Researcher: The target is a recombinase family protein from Francisella noatunensis, possibly a single domain of it. The site combines a helical surface with the edge of a strand near the end of the chain, and the binder is an 85-residue minibinder.

The target sequence is MSQRIGYIRVSSKNQNLDRQLEVMQKYNVEKLFQEKISARDTNREQLKELLKYTREKDVVYVESYSRLARSTADLLSLLDQFNKKGFGLCIR

The starting binder is QPLDFDARELNPVAREESGTGVFFFLFPGRDGETYVARVRRRPDSPLPPDDIDAWRVRVYRKSTAEEVPITPATRDLLVRAALAQ

How do they fit together?

Modeller: Every structure and outcome here is computed, and none is measured. The binder's first strand pairs through its backbone with target Leu89 and Ile91. Binder Phe24, Leu26, Val36 and Tyr60, on the following strands, cover a helical face that includes target Thr72, Leu75, Leu76, Leu79 and Asp80. The starting design is the current lead until a variant beats it.

Researcher: The first round takes binder glutamate 16 to arginine. How does its affinity compare with the current lead's?

Modeller: The prediction is a close match, so the lead is unchanged. Binder Glu16, in the first strand, rests against target Ile91 and Arg92, while arginine finds no lasting partner. Losing those contacts and reversing the charge makes little difference, suggesting that the glutamate contributes little overall.

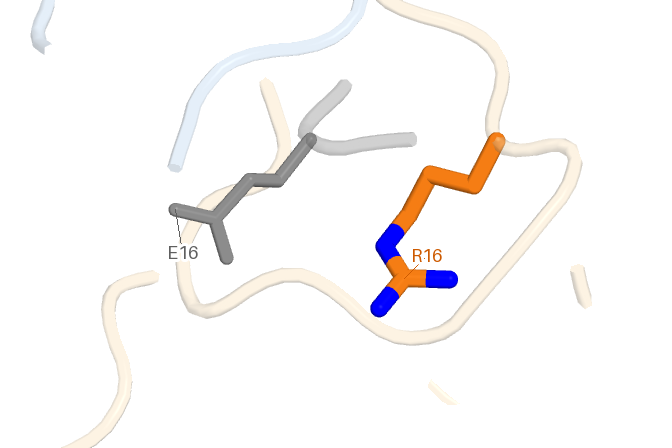
Glutamate 16 to arginine, with the old binder overlaid on the new pose, the old side chain gray and the new one orange; target residues, blue in these close-ups, are too distant to appear. The close-ups each come from a single predicted structure, whose polar contacts are dashed; the description keeps to bonds found in a majority of the models.

Researcher: Does binder phenylalanine 24 to tryptophan gain or lose affinity?

Modeller: Neither, as modelled, and phenylalanine stays. From the second strand, its ring lies against target Tyr65, Leu75, Leu79 and Ile91. Tryptophan keeps the first three and adds a hydrogen bond to Tyr65, but gives up Ile91. This largely hydrophobic patch seems to accept either ring.

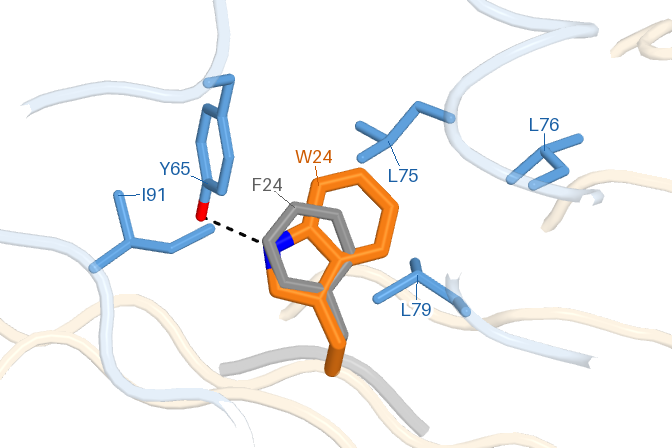
Phenylalanine 24 to tryptophan, with target Tyr65, Leu75, Leu76, Leu79 and Ile91.

Researcher: Does binder tyrosine 60 to isoleucine strengthen binding?

Modeller: No, predicted binding gets far weaker, and the edit is dropped. Binder Tyr60 reaches from the fourth strand to target Thr72 and Leu76. With isoleucine, the complex cannot be placed reliably. A side chain that branches right beside the backbone may fit poorly here, but there are no dependable contacts to confirm that.

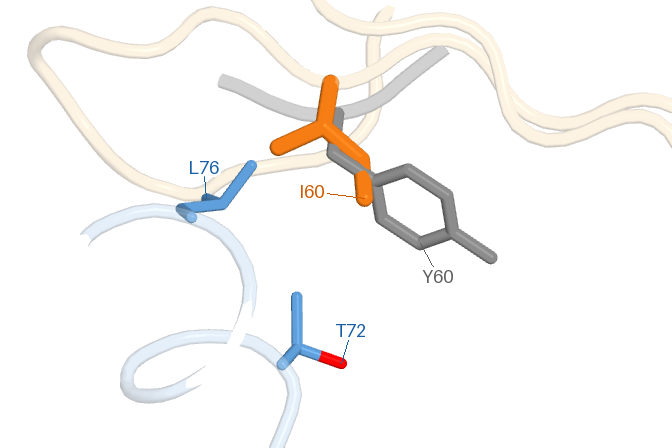
Tyrosine 60 to isoleucine, with target Thr72 and Leu76.

Researcher: How does binder arginine 15 to tryptophan compare?

Modeller: It is predicted to outperform the current lead, and takes its place. Binder Arg15 contributes only backbone hydrogen bonds, to target Leu89 and Ile91. Tryptophan keeps those and lays its ring over target Gly88, Leu89 and Cys90, while binder Val13 gains a backbone bond to Leu89. Glycine has no side chain, which probably leaves room for a broad ring to cover the strand and steady the pairing.

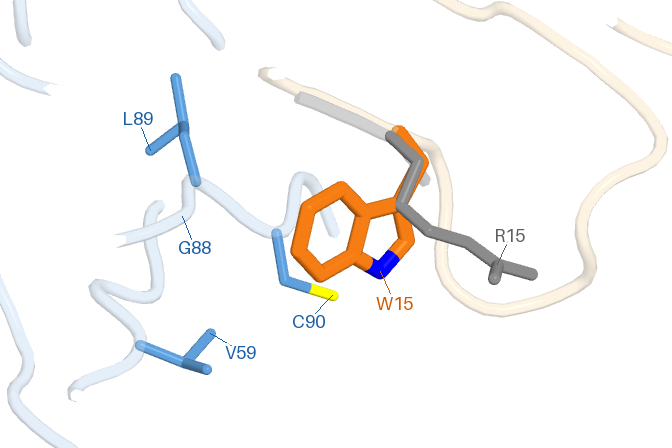
Arginine 15 to tryptophan, with target Val59, Gly88, Leu89 and Cys90.

Researcher: With Trp15 carried forward, is affinity gained or lost by changing binder phenylalanine 24 to methionine?

Modeller: The model predicts a large loss, so phenylalanine remains. In the current lead it touches target Tyr65, Leu75 and Leu79, whereas the methionine variant has no trustworthy pose. Since tryptophan is tolerated, I infer that this patch needs a broad, rigid ring and that a flexible hydrophobic chain is not enough.

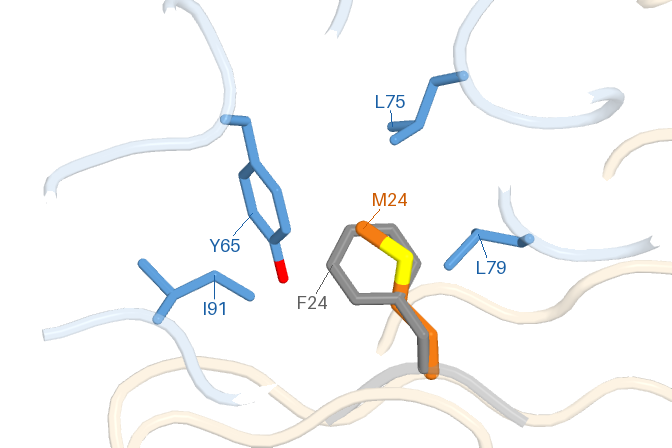
Phenylalanine 24 to methionine, with target Tyr65, Leu75, Leu79 and Ile91.

Researcher: Is binding stronger with binder tyrosine 60 to methionine?

Modeller: No, computed binding stays about the same, and the lead keeps tyrosine. Methionine lets go of target Thr72 but holds on to Leu76. The ring therefore looks dispensable, provided its replacement can reach that leucine.

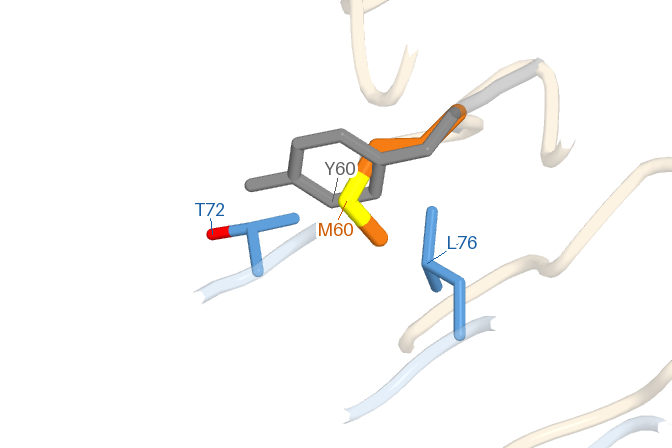
Tyrosine 60 to methionine, with target Thr72 and Leu76.

Researcher: Where does binder arginine 38 to glutamate stand against the current lead?

Modeller: Roughly level in predicted affinity, so it is not adopted. Binder Arg38, in the third strand, hydrogen bonds to target Tyr65, and glutamate makes no persistent contact. That bond seems to be worth little, as is common where water can supply an alternative partner.

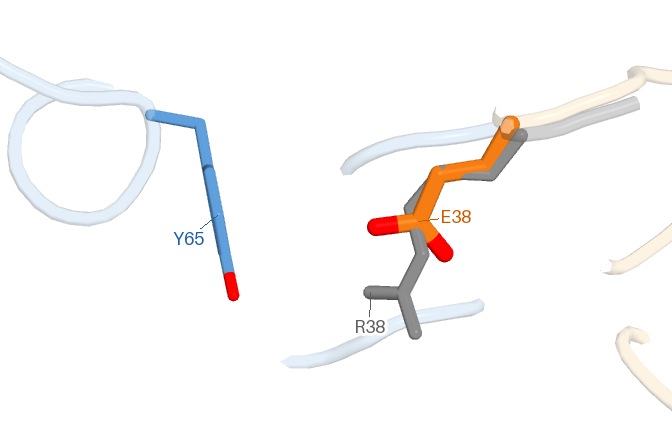
Arginine 38 to glutamate, with target Tyr65.

Researcher: Does binder valine 36 to tryptophan gain or lose affinity?

Modeller: It loses predicted affinity and is set aside. Binder Val36, also in the third strand, touches target Leu76, and tryptophan extends that to Leu79 and Asp80. Binder Glu16 also picks up packing against target Arg92, and binder Phe24 against Leu76. However, binder Trp15 loses target Cys90 and binder Leu26 loses Asp80. The bulky ring probably displaces neighbours that already fit well.

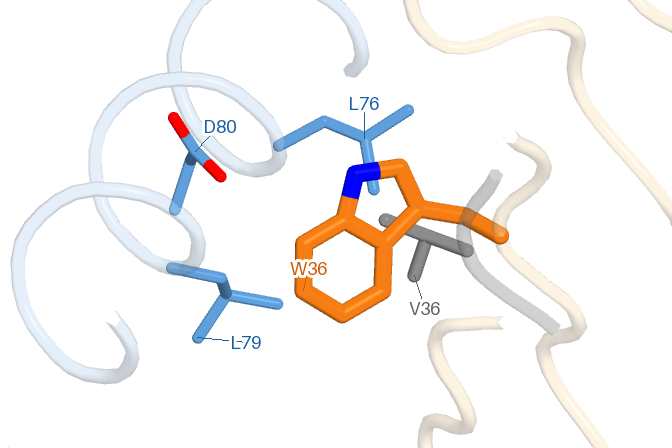
Valine 36 to tryptophan, with target Leu76, Leu79 and Asp80.

Researcher: Does binder alanine 65 to isoleucine tighten binding?

Modeller: No, binding is expected to weaken, so alanine stays. In the current lead, this loop residue touches only target Ala73. Isoleucine adds Thr72 and Leu76, and binder Val13 and Leu26 gain target Phe82 and Leu79 respectively. But binder Asn11 loses its hydrogen bond to target Asn83, binder Phe24 leaves Leu75, and binder Tyr60 leaves Thr72. Such widespread changes suggest that extra bulk here shifts the whole binder.

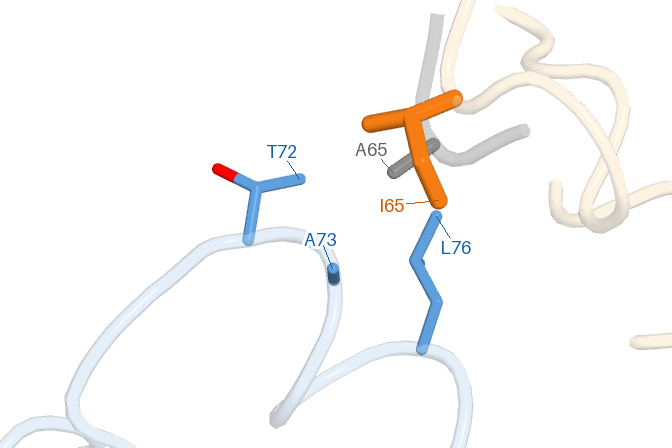
Alanine 65 to isoleucine, with target Thr72, Ala73 and Leu76.

Researcher: How does binder glutamate 17 to leucine measure up?

Modeller: It falls short of the current lead in the prediction, and is not kept. Both residues sit just past the first strand, touch target Tyr27 and Cys90, and form a backbone hydrogen bond with Ile91. The contacts don't explain the difference, though a polar group may suit the surroundings of the tyrosine's hydroxyl better.

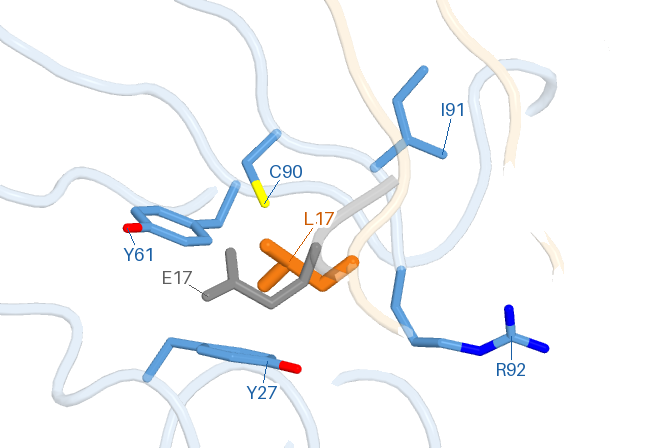
Glutamate 17 to leucine, with target Tyr27, Tyr61, Cys90, Ile91 and Arg92.

Researcher: Is there a gain or a loss from binder alanine 65 to leucine?

Modeller: A large predicted loss, leaving the lead as it is. Alanine sits against target Ala73, but with leucine no convincing arrangement of the complex emerges. Both larger side chains do worse, so this loop probably approaches the helix too closely to accommodate them.

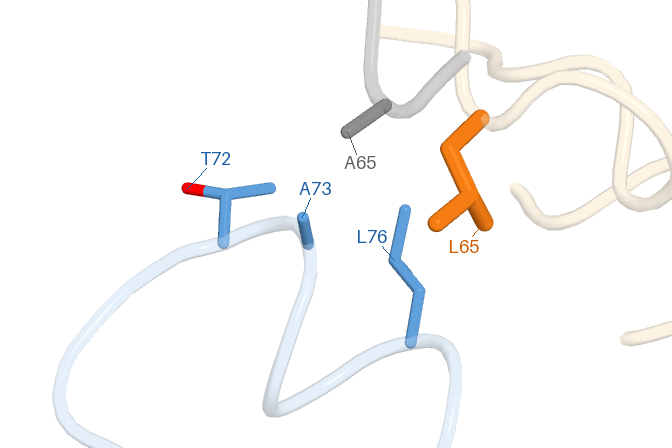
Alanine 65 to leucine, with target Thr72, Ala73 and Leu76.

Researcher: Does binder tryptophan 15 to valine strengthen binding?

Modeller: No, modelled binding gets weaker, and tryptophan is retained. Valine preserves the backbone bonds to target Leu89 and Ile91 but no longer covers Gly88, Leu89 and Cys90. On either side, binder Val13 and Glu17 lose their backbone bonds to Leu89 and Ile91 respectively. Although valine generally suits strands, the pairing here seems to depend on the ring's coverage.

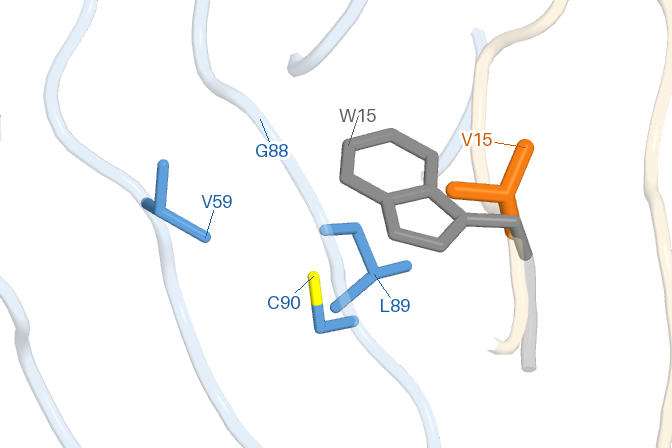
Tryptophan 15 to valine, with target Val59, Gly88, Leu89 and Cys90.

Researcher: How does binder tyrosine 60 to leucine compare with the current lead?

Modeller: The two are closely matched in predicted affinity, so tyrosine stays. Like methionine, leucine keeps target Leu76 and gives up Thr72. Leucine and isoleucine have the same atoms, so their different outcomes point to shape. Of the residues tried here, only isoleucine branches at the first side-chain carbon.

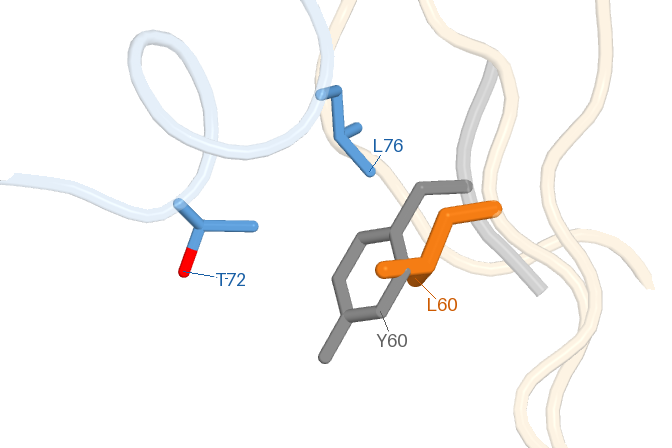
Tyrosine 60 to leucine, with target Thr72 and Leu76.

Researcher: Does binder alanine 14 to proline gain or lose affinity?

Modeller: It is predicted to lose a great deal, and is discarded. Binder Ala14 touches target Leu89 from within the pairing strand, and the proline variant yields no reliable pose. Proline lacks a backbone amide hydrogen and restricts the chain's geometry, so it probably distorts that strand.

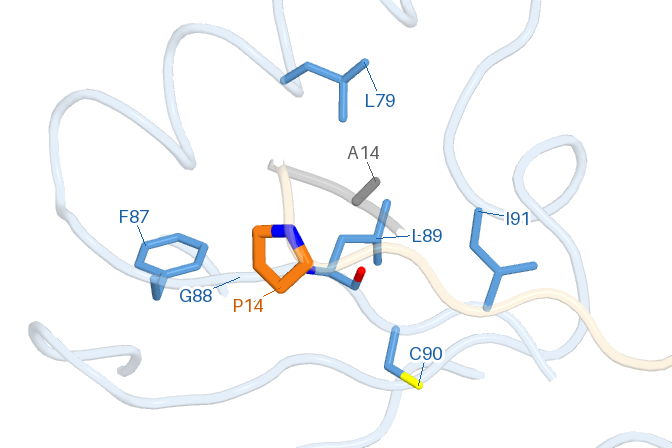
Alanine 14 to proline, overlaid on the earlier design's pose, with target Leu79 and the stretch from Phe87 to Ile91.

Researcher: Does binder glutamate 16 to serine strengthen binding?

Modeller: Yes, predicted binding is stronger, and this becomes the current lead. In the outgoing lead, binder Glu16 forms a salt bridge with target Arg92, whereas serine only grazes Ile91 and Arg92. The contacts don't account for the gain. Since arginine brings no benefit either, a short side chain may simply be easier to accommodate than a long, charged one.

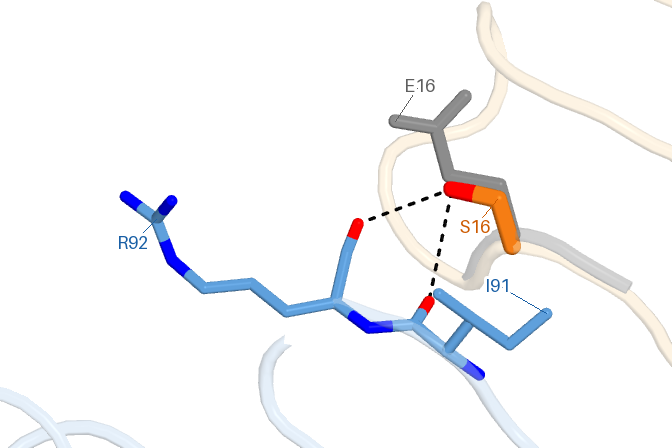
Glutamate 16 to serine, with target Ile91 and Arg92.

Researcher: With Trp15 and Ser16 in place, how does binder leucine 26 to isoleucine compare?

Modeller: It is computed to outperform the current lead, and is kept. Both side chains reach from the second strand to target Asp80 and Asn83, but with isoleucine, binder Val13 also meets target Phe82. Isoleucine's preference for strands may help seat this part of the sheet, although the same branching does not help at binder position 60.

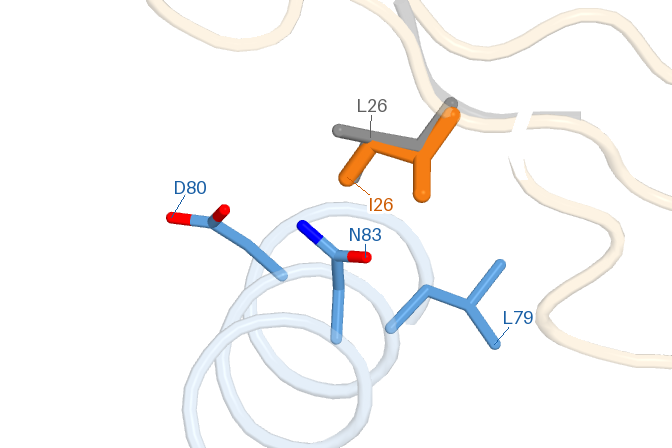
Leucine 26 to isoleucine, with target Leu79, Asp80 and Asn83.

Researcher: Which design is best overall?

Modeller: The one combining arginine 15 to tryptophan, glutamate 16 to serine and leucine 26 to isoleucine. It is predicted to bind far better than the starting design, with a confidently modelled interface.

Its sequence is QPLDFDARELNPVAWSESGTGVFFFIFPGRDGETYVARVRRRPDSPLPPDDIDAWRVRVYRKSTAEEVPITPATRDLLVRAALAQ

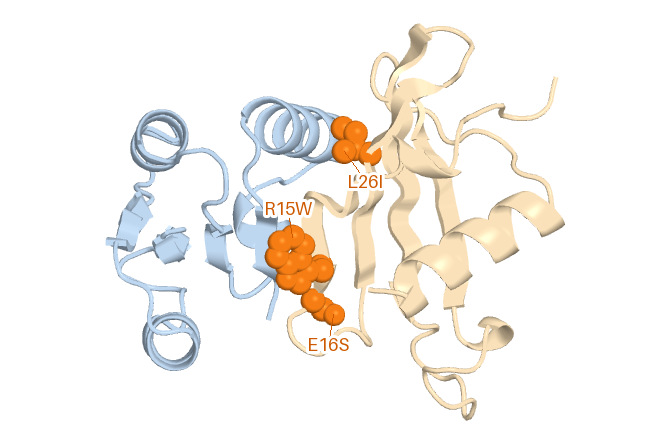
The whole final complex, with the target pale blue, the binder pale orange and the side chains that differ from the start as orange spheres.

Researcher: What does this target want from a binder?

Modeller: The predictions favor an unbroken strand pairing, with binder Val13, Trp15 and Glu17 bonded to the backbone of target Leu89 and Ile91. Along that stretch of the binder, they favor tryptophan at 15 to cover target Val59 and Gly88 through Cys90, a small serine at 16, and glutamate over leucine at 17, where the best design hydrogen bonds to target Tyr27.

Against the helices, they favor an aromatic ring at binder position 24, isoleucine at 26, and tyrosine, methionine or leucine at 60 to reach target Leu76. Binder Asn11 and Lys62 retain polar links to target Asn83 and Asp80, though neither is tested by an edit, while the hydrogen bond from binder Arg38 appears optional.

The predictions argue against proline at binder position 14, valine at 15, methionine at 24, isoleucine at 60, and added bulk at 36 or 65, where new contacts can come at the expense of the existing fit.